# Nanobody mutations against a Neisseriaceae plasmid stabilisation system protein

Our target was a plasmid stabilisation system protein from Neisseriaceae, possibly one domain of it.

Target sequence: MNILWSNEAEEGLITILAHVADFAGVASAEKYLNEFERLIQLAAANPHMGKAGLIPNTRELFPIRGKYRIVYEIQDDVLWIVALKSTRQLHGE

Starting nanobody: EVQLVESGGGLVQTGDSLRLSCAASGSTSLILSMAWFRQAPGKQRELVARVNYFGNTNYADFAKVRFTISRDTAKQTVYLQMSSLRPEDTAVYYCAVRDVRGTYWGQGTQVTVSS

In silico complex, binder last:
């Protein structure tokens, strides 16, 4: 199925990869990007593989040993990437 | 550091087609998106089209039917195929590239569409 990205998800991807490039170099950022793409392609082939998301009608993937969250939904045979964020929160855990 | 070289602009007539290209060089960073913007005299620079690393495209409303953005990742080059050109398309067209370090702009190429 086709994969589309929201503006929020694209900005999230760029922010994450910029941080990875800063800490671990461009080669590492490319490895992260390739893993995100691989997992998203798997979800496009298996739309219900993601965990049911907190937002209704969304599902979530947790690449890079759970350090990141990809939020997606399925509409009209399209996989919509809604958000891409770090899983760490300011909740003080 | 990324250097951008735009080409393909010129003077054409209403109804003509034109293909702009922009080659990115000098960069070893991961290019995440490439885009075309335009600016007519006295107006604000506006997005024409953008394509991301995965091949997803976004178009301004005026461009959706008549223009096509594409990229050649091997050449680090982005193209804008413009069809059915009209006088209101007259502007300087700018290439923009976004990588993990920042956003880089070309110097622009003039497109002039005569009636």
């Amino acid at each position: 199925m086709n994969i589309l990205w929201s503006n929020e998800a694209e900005e999230g991807l760029i922010t994450i990869l910029a941080h990875v490039a800063d800490f671990a170099g461009v080669a590492s950022a490319e490895k992260y990007l390739n893993e995100f793409e691989r997992l998203i392609q798997l979800a496009a082939a298996n739309p219900h593989m993601g965990k049911a998301g907190l937002i209704p009608n969304t599902r979530e993937l947790f690449p890079i040993r759970g350090k990141y969250r990809i939020v997606y939904e399925i509409q009209d045979d399209v996989l919509w990437i809604v958000a891409l964020k770090s899983t760490r929160q300011l909740h003080g855990e | 550091e990324v250097q951008l070289v735009e080409s393909g602009g010129g003077l054409v007539q209403t109804g003509d087609s034109l293909r702009l290209s922009c080659a990115a060089s000098g960069s070893t960073s991961l290019i995440l998106s490439m885009a075309w913007f335009r600016q007519a005299p006295g107006k604000q620079r506006e997005l024409v089209a953008r394509v991301n690393y995965f091949g997803n495209t976004n178009y301004a409303d005026f461009a959706k039917v008549r223009f096509t953005i594409s990229r050649d990742t091997a050449k680090q080059t982005v193209y804008l195929q413009m069809s059915s050109l009209r006088p209101e398309d007259t502007a300087v067209y700018y290439c923009a590239v976004r990588d993990v370090r920042g956003t880089y702009w070309g110097q622009g190429t003039q497109v002039t569409v005569s009636s």

Every structure and outcome here was computed by a prediction model; none has been tested in the lab. Residues are numbered sequentially along each chain.

## L30F/R98N

The first design carried L30F in the first binding loop, CDR1, and R98N in the third, CDR3. It came out far behind the starting nanobody in the prediction, so the start remained the current lead. There, the binder's Leu30 had packed against target Glu30 and Leu33, while its Arg98 paired with the oppositely charged Glu11 and rested on Ile14. The model found no dependable placement for either new side chain. Asparagine has no charge to offer Glu11, which may have contributed, but the two mutations were not separated.

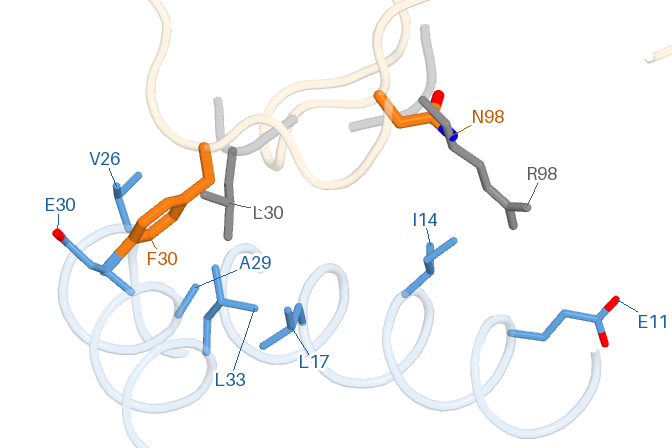
Close-up of L30F/R98N near target Glu11, Ile14, Leu17 and Leu33, with the old side chains gray, the new ones orange and the target's residues blue. Only one of the repeated predictions is pictured each time, with dashes for its possible hydrogen bonds; only those that persist from model to model count as bonds in the text.

## Y53Q/N56E

Next came two mutations in the second binding loop, CDR2: Y53Q and N56E. The modelled interface deteriorated badly, and the current lead stayed in place. In that lead, the binder's Tyr53 packed on target Leu33, and its Asn56 hydrogen-bonded to Trp5 and to the backbone of Ile3. Neither replacement settled into a position we could trust. One plausible factor is that glutamate brought negative charge to a surface already holding the target's Glu10 and Glu11. The pair doesn't tell us which mutation did more harm.

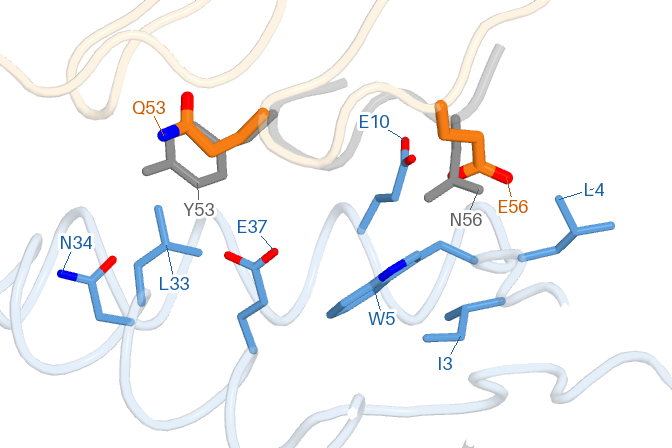
Close-up of Y53Q/N56E, with target Ile3, Trp5, Glu10, Leu33 and Glu37 among the residues drawn.

## F54H

Here a single CDR2 residue changed, F54H. This design ranked higher in the prediction and became the current lead. The binder's Phe54 had packed on target Trp5, Leu13, Leu33 and Glu37. His54 kept the Trp5 contact, packed on Glu10, and hydrogen-bonded to both Glu10 and Glu37; its backbone also bonded to Glu10. The whole binder shifted, and Arg50 lost its hydrogen bond to Asn7. Histidine is aromatic yet polar, so it probably suited a spot where a tryptophan sits beside acidic residues better than a purely greasy ring did.

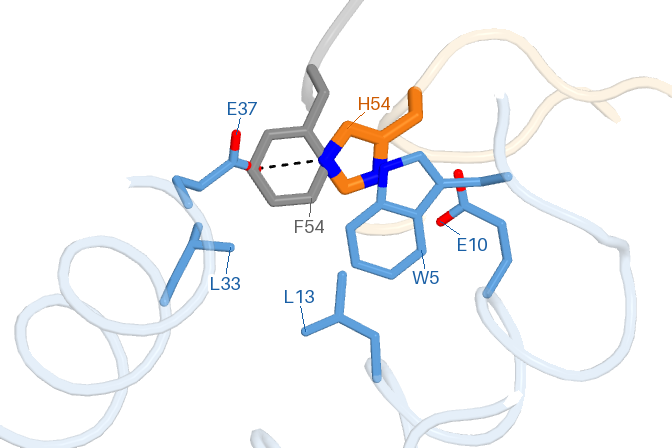
Close-up of F54H with target Trp5, Glu10, Leu13, Leu33 and Glu37.

## H54F/N58Y

The next design put phenylalanine back with H54F and added N58Y, also in CDR2. It ranked lower in the prediction, so the current lead kept His54 and Asn58. Phe54 packed on target Trp5, Leu33 and Glu37 but gave up histidine's hydrogen bonds to Glu10 and Glu37. At 58, the asparagine's hydrogen bond to target Asn7 was replaced by a glancing touch from tyrosine. Phenylalanine's ring cannot hydrogen-bond to the acids as histidine did, which is a likely part of the loss, though N58Y was changed too.

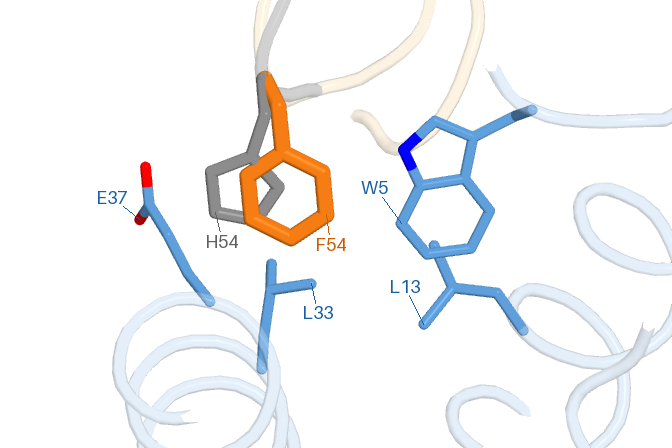
Close-up of H54F, the old binder laid onto the new pose, with target Trp5, Leu13, Leu33 and Glu37.

## N58Y/R98Y

This design paired N58Y in CDR2 with R98Y in CDR3. It fell far behind in the prediction, and the current lead was unchanged. Tyr58 actually made more of its position than Asn58 had: it packed on target Asn7 and Glu11 and hydrogen-bonded to Glu11. Tyr98, however, had no lasting contact with the target, whereas Arg98 had held a salt bridge with Glu11 and packed on Ile14. Swapping a charged side chain for a neutral one there probably cost more than Tyr58 returned.

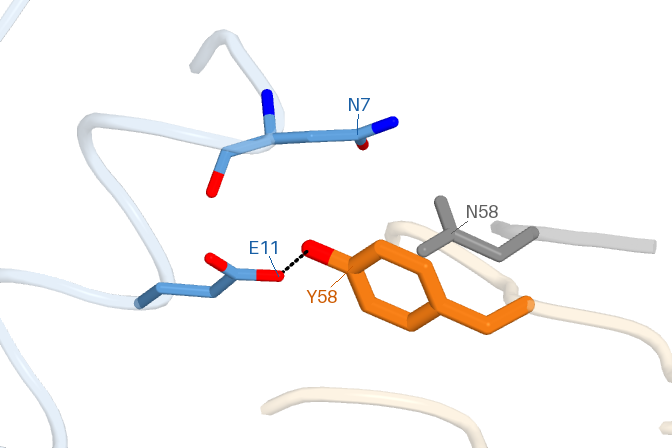
Close-up of N58Y with target Asn7 and Glu11.

## T57S/V100T

Two small changes came next: T57S in CDR2 and V100T in CDR3. Small or not, the modelled interface deteriorated sharply, and the current lead stood. Thr57 had only brushed target Asn7, and Ser57 lost even that. Val100 had packed on Leu17, Ala21 and Val26; Thr100 kept only Ala21. Threonine is close to valine in size but carries a polar hydroxyl, which likely fits poorly among such greasy neighbours. Since both positions changed, that remains a suspicion.

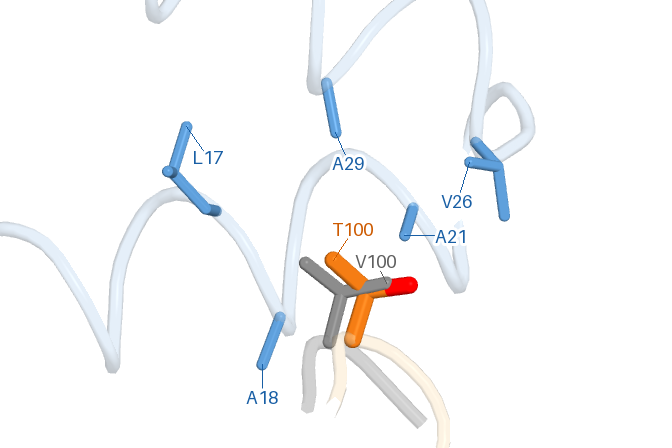
Close-up of V100T, with target Leu17, Ala18, Ala21, Val26 and Ala29 drawn.

## Y53H

Now CDR2 changed at one position, Y53H. The design ranked far lower in the prediction, leaving the current lead as it was. Because nothing else changed, the drop belongs to this mutation. Tyr53 had packed on target Leu33, while the model gave His53 no reliable placement. Histidine is smaller and more polar than tyrosine, so it was probably a weaker partner for a leucine. The same residue that helped at 54 did not help next door.

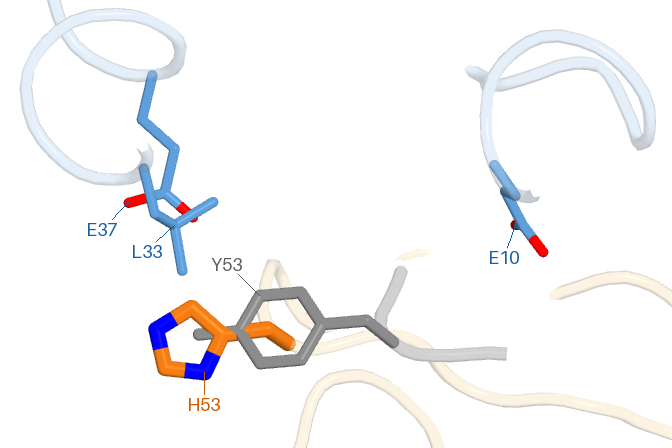
Close-up of Y53H with target Glu10, Leu33 and Glu37.

## H54F/N58K

Phenylalanine returned at 54 through H54F, this time beside N58K, both in CDR2. The design came out behind in the prediction, and His54 and Asn58 stayed in the current lead. What makes this one instructive is how much it gained. Lys58 kept the hydrogen bond to target Asn7 and added one to the backbone of Trp5, while the binder's Arg50 formed a salt bridge with Glu10. Phe54 packed on Trp5, Leu13, Leu33 and Glu37. Still, histidine's hydrogen bonds to Glu10 and Glu37 were gone, and that loss may have outweighed the gains.

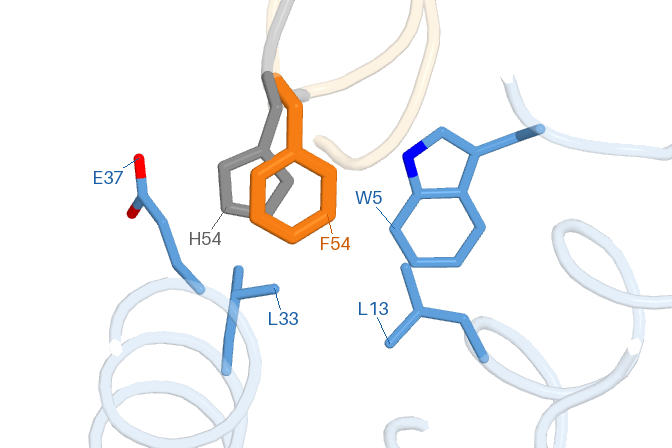
Close-up of H54F, the old binder laid onto the new pose, with target Trp5, Leu13, Leu33 and Glu37.

## N52Y/R98Y

This design combined N52Y in CDR2 with R98Y in CDR3. It came out far ahead in the prediction and became the current lead, carrying both mutations forward. Asn52 had packed only on target Glu10. Tyr52 spread across Asn7, Glu10, Glu11 and Ile14, and hydrogen-bonded to Glu11. Tyr98 found no stable contact, so Arg98's salt bridge with Glu11 was lost here as well. A large aromatic side chain with a hydroxyl could cover this mixed patch and still bond to the acid, which probably more than made up for the missing arginine.

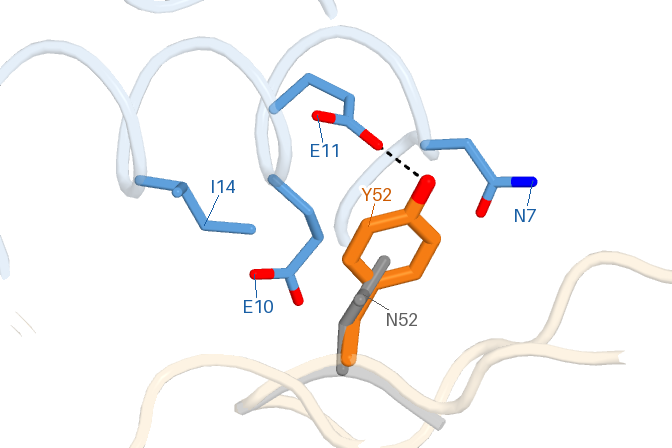
Close-up of N52Y with target Asn7, Glu10, Glu11 and Ile14.

## R50K/N56Y

Two more CDR2 positions changed together, R50K and N56Y. The modelled interface deteriorated, and the current lead kept Arg50 and Asn56. Lys50 preserved the salt bridge that Arg50 made with target Glu11. Tyr56, by contrast, gave up Asn56's hydrogen bonds to Asn7 and to the backbone of Trp5, packing on Ser6 and Asn7 instead. Tyr52 also lost its packing on Asn7. The bulkier ring at 56 may have crowded its surroundings, though R50K cannot be cleared of blame.

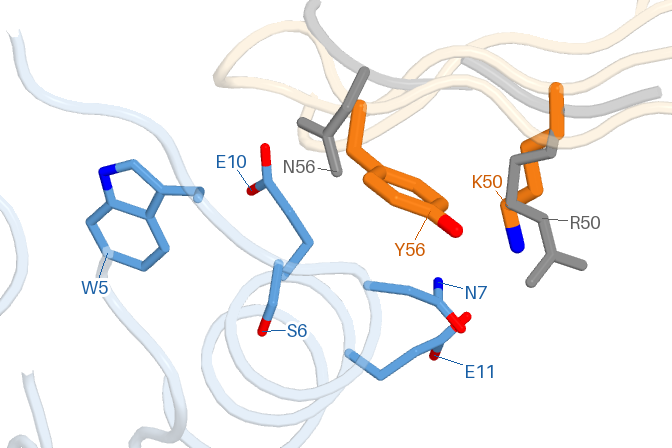
Close-up of R50K/N56Y with target Trp5, Ser6, Asn7, Glu10 and Glu11.

## S33A/N58Y

S33A in CDR1 was joined by N58Y in CDR2. The design ranked higher in the prediction, and both mutations passed into the current lead. The contacts offer little explanation: residue 33 grazed target Ile14 before and after, and residue 58 did the same with Asn7. Losing serine's hydroxyl beside an isoleucine may have helped a little, but neither mutation was tried alone. N58Y had featured in weaker designs earlier, so its value seems to depend on its companions.

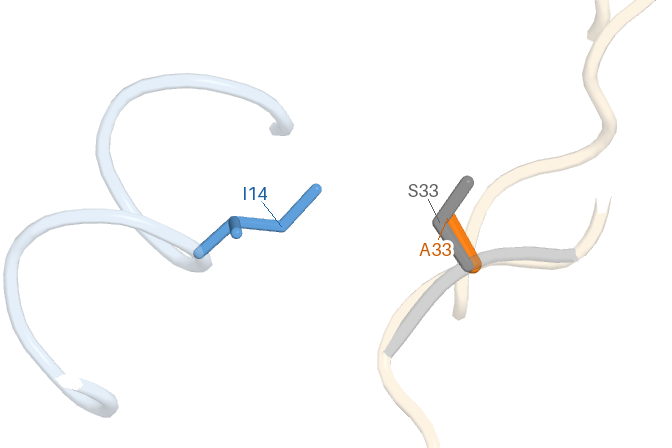
Close-up of S33A with target Ile14.

## Y52I/N56L

Both replacements in this CDR2 design were greasy: Y52I and N56L. It fell far behind in the prediction, and the current lead held. Tyr52 had covered target Asn7, Glu10, Glu11 and Ile14 with a hydrogen bond to Glu11, while Asn56 had bonded to Asn7 and the backbone of Trp5. The model could not place either new side chain with confidence. Neither isoleucine nor leucine can form side-chain hydrogen bonds, so this polar stretch probably lost partners at both positions.

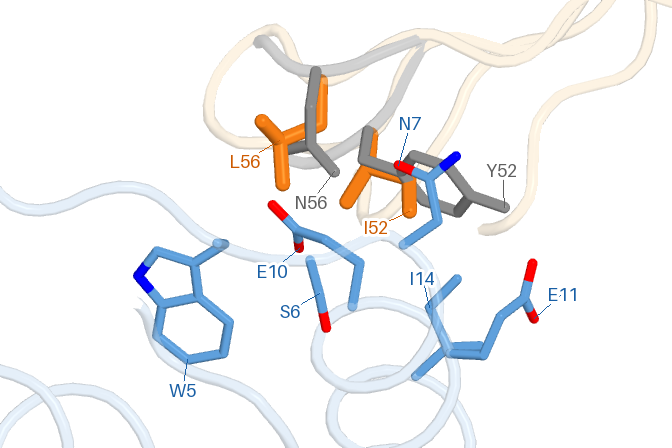
Close-up of Y52I/N56L, the variant laid onto the earlier design's pose, with target Trp5, Asn7, Glu10, Glu11 and Ile14 among the residues drawn.

## A33F/Y52F

A33F in CDR1 came with Y52F in CDR2. The modelled interface was much worse, so the current lead kept Ala33 and Tyr52. Phe33 did pack on target Ile14, and the binder's Tyr53 gained contacts with Glu37. But Phe52 no longer touched Asn7 or Glu11, and His54 lost its hydrogen bonds to Glu10. Phenylalanine lacks tyrosine's hydroxyl, which accounts for the missing bond to Glu11; the bulk added at 33 may also have mattered.

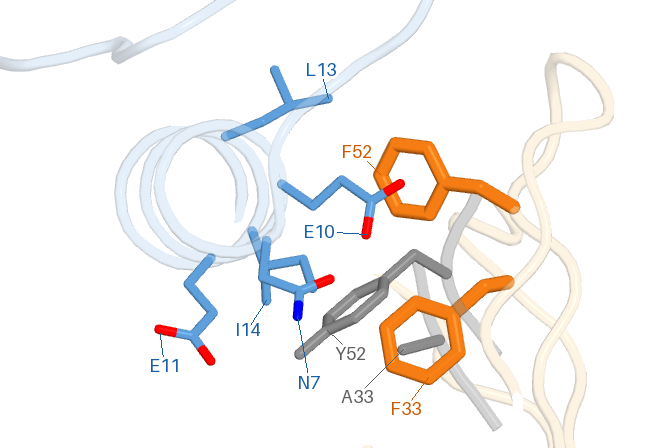
Close-up of A33F/Y52F with target Asn7, Glu10, Glu11, Leu13 and Ile14.

## L32Q/R101Y

The next pair was L32Q in CDR1 and R101Y in CDR3. It ranked far lower in the prediction, and the current lead remained. On paper the contacts looked respectable. Gln32 still packed on target Ile14 and Leu17, as Leu32 had, and Tyr101 added Ala21 and a hydrogen bond to the backbone of Val26. Val100, however, lost its packing on Val26. A polar glutamine against greasy residues is a likely weakness, but the contacts alone don't explain so large a drop.

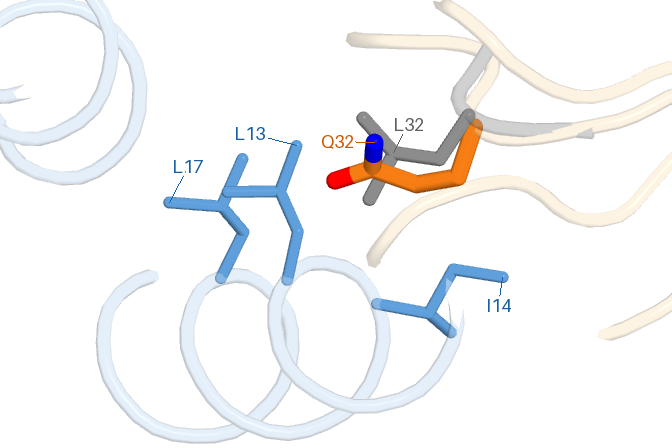
Close-up of L32Q with target Leu13, Ile14 and Leu17.

## Y53Q/R101S

Y53Q in CDR2 was combined with R101S in CDR3. The design came out behind in the prediction, and the current lead was retained. Gln53 only skimmed target Glu10, Leu13 and Leu33, where Tyr53 had packed firmly on Leu33. Ser101 likewise grazed Val26 instead of packing against it. Nearby, Ser29 lost Val26 and Val100 lost Ala21. Both new side chains were smaller than the old ones, so reduced coverage of the greasy surface is a reasonable reading.

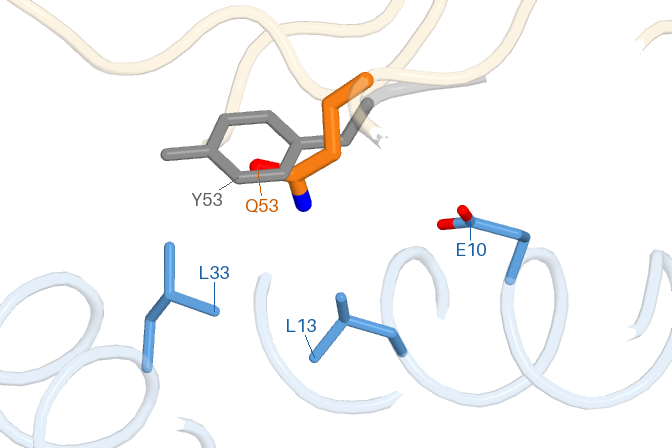
Close-up of Y53Q with target Glu10, Leu13 and Leu33.

## G55F/Y58F

Two CDR2 positions became phenylalanine, G55F and Y58F. The prediction barely moved, and the current lead stayed as it was. Neither Gly55 nor Phe55 held a steady contact with the target, and residue 58 touched Asn7 only lightly either way. With so little contact at stake, the flat result is unsurprising. It also suggests that tyrosine's hydroxyl at 58 was not doing much.

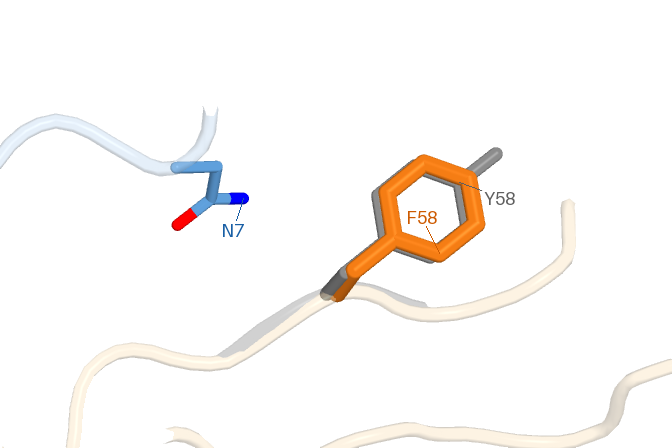
Close-up of Y58F with target Asn7.

## Y52N

A single CDR2 mutation, Y52N, restored the original asparagine. The design ranked far lower in the prediction, so Tyr52 stayed in the current lead. Asn52 hydrogen-bonded to target Asn7 and packed on Glu10, but lost Glu11 and Ile14; Tyr58 packing on Asn7 did not compensate. With nothing else changed, this isolates the value of Tyr52 in this background. Asparagine is probably too small to cover the same patch.

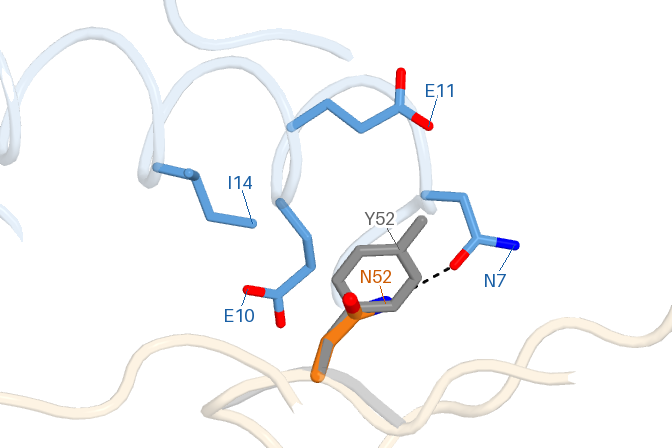
Close-up of Y52N with target Asn7, Glu10, Glu11 and Ile14.

## S29G

The last design changed one CDR1 residue, S29G. It came out level with the current lead in the prediction, and Ser29 was kept. Ser29 had packed on target Val26; Gly29 merely grazed Val26 and Glu30. Serine is itself small, so there was probably little side-chain contact to lose.

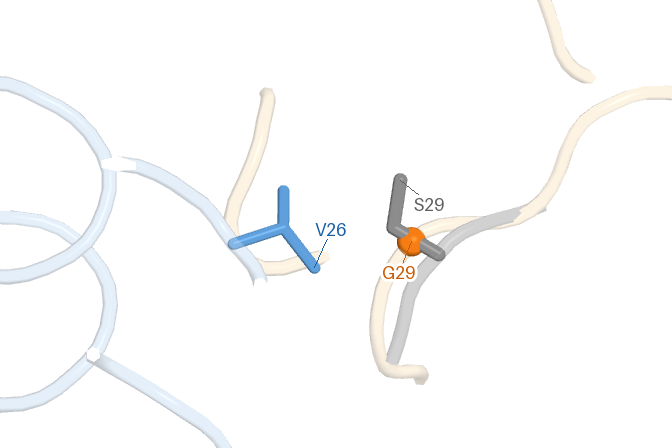
Close-up of S29G with target Val26.

## The overall best

The best design was therefore the one that carried S33A, N52Y, F54H, N58Y and R98Y together. It ranked far higher than the starting nanobody in the prediction.

Final sequence: EVQLVESGGGLVQTGDSLRLSCAASGSTSLILAMAWFRQAPGKQRELVARVYYHGNTYYADFAKVRFTISRDTAKQTVYLQMSSLRPEDTAVYYCAVYDVRGTYWGQGTQVTVSS

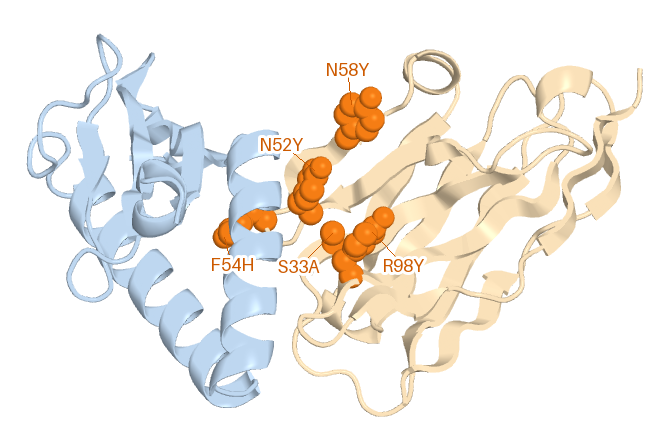
The whole final complex, with the target pale blue, the binder pale orange, and the side chains that differ from the start shown as orange spheres.

## What this target wants from a binder

The predictions favored a CDR2 that mixes aromatic rings with hydrogen-bonding groups. Position 52 had the clearest case: tyrosine reached target Asn7, Glu10, Glu11 and Ile14, and going back to asparagine alone was costly. Phenylalanine and isoleucine also fared badly there, though always with a partner mutation. At 54, histidine beat phenylalanine in a direct swap, pairing ring contact with Trp5 and hydrogen bonds to Glu10 and Glu37. At 53, tyrosine was favored against Leu33: histidine alone failed badly, and glutamine lost in both pairings.

Asparagine suited 56, where it bonded to Asn7 and the backbone of Trp5. Glutamate, tyrosine and leucine all appeared in weaker designs, but never alone. Arginine at 50 offered positive charge to Glu11; lysine kept that salt bridge, so its real cost is unknown.

Toward the target's greasy helix surface, around Ile14, Leu17, Ala21 and Val26, the predictions leaned toward leucine at 32 and valine at 100. The polar replacements there came with other changes, so that advice is tentative. So is keeping leucine at 30 and arginine at 101.

Other positions were more forgiving. Residue 29 tolerated glycine, and changing 55 and 58 together made little difference. Arginine at 98 looked useful early on, yet the best design did without it once Tyr52 was present.

What to avoid, then, is trimming the tyrosines at 52 and 53, or trading the hydrogen-bonding residues near Glu10 and Glu11 for purely greasy ones. Nor should contacts simply be tallied: some designs gained several and still ranked lower.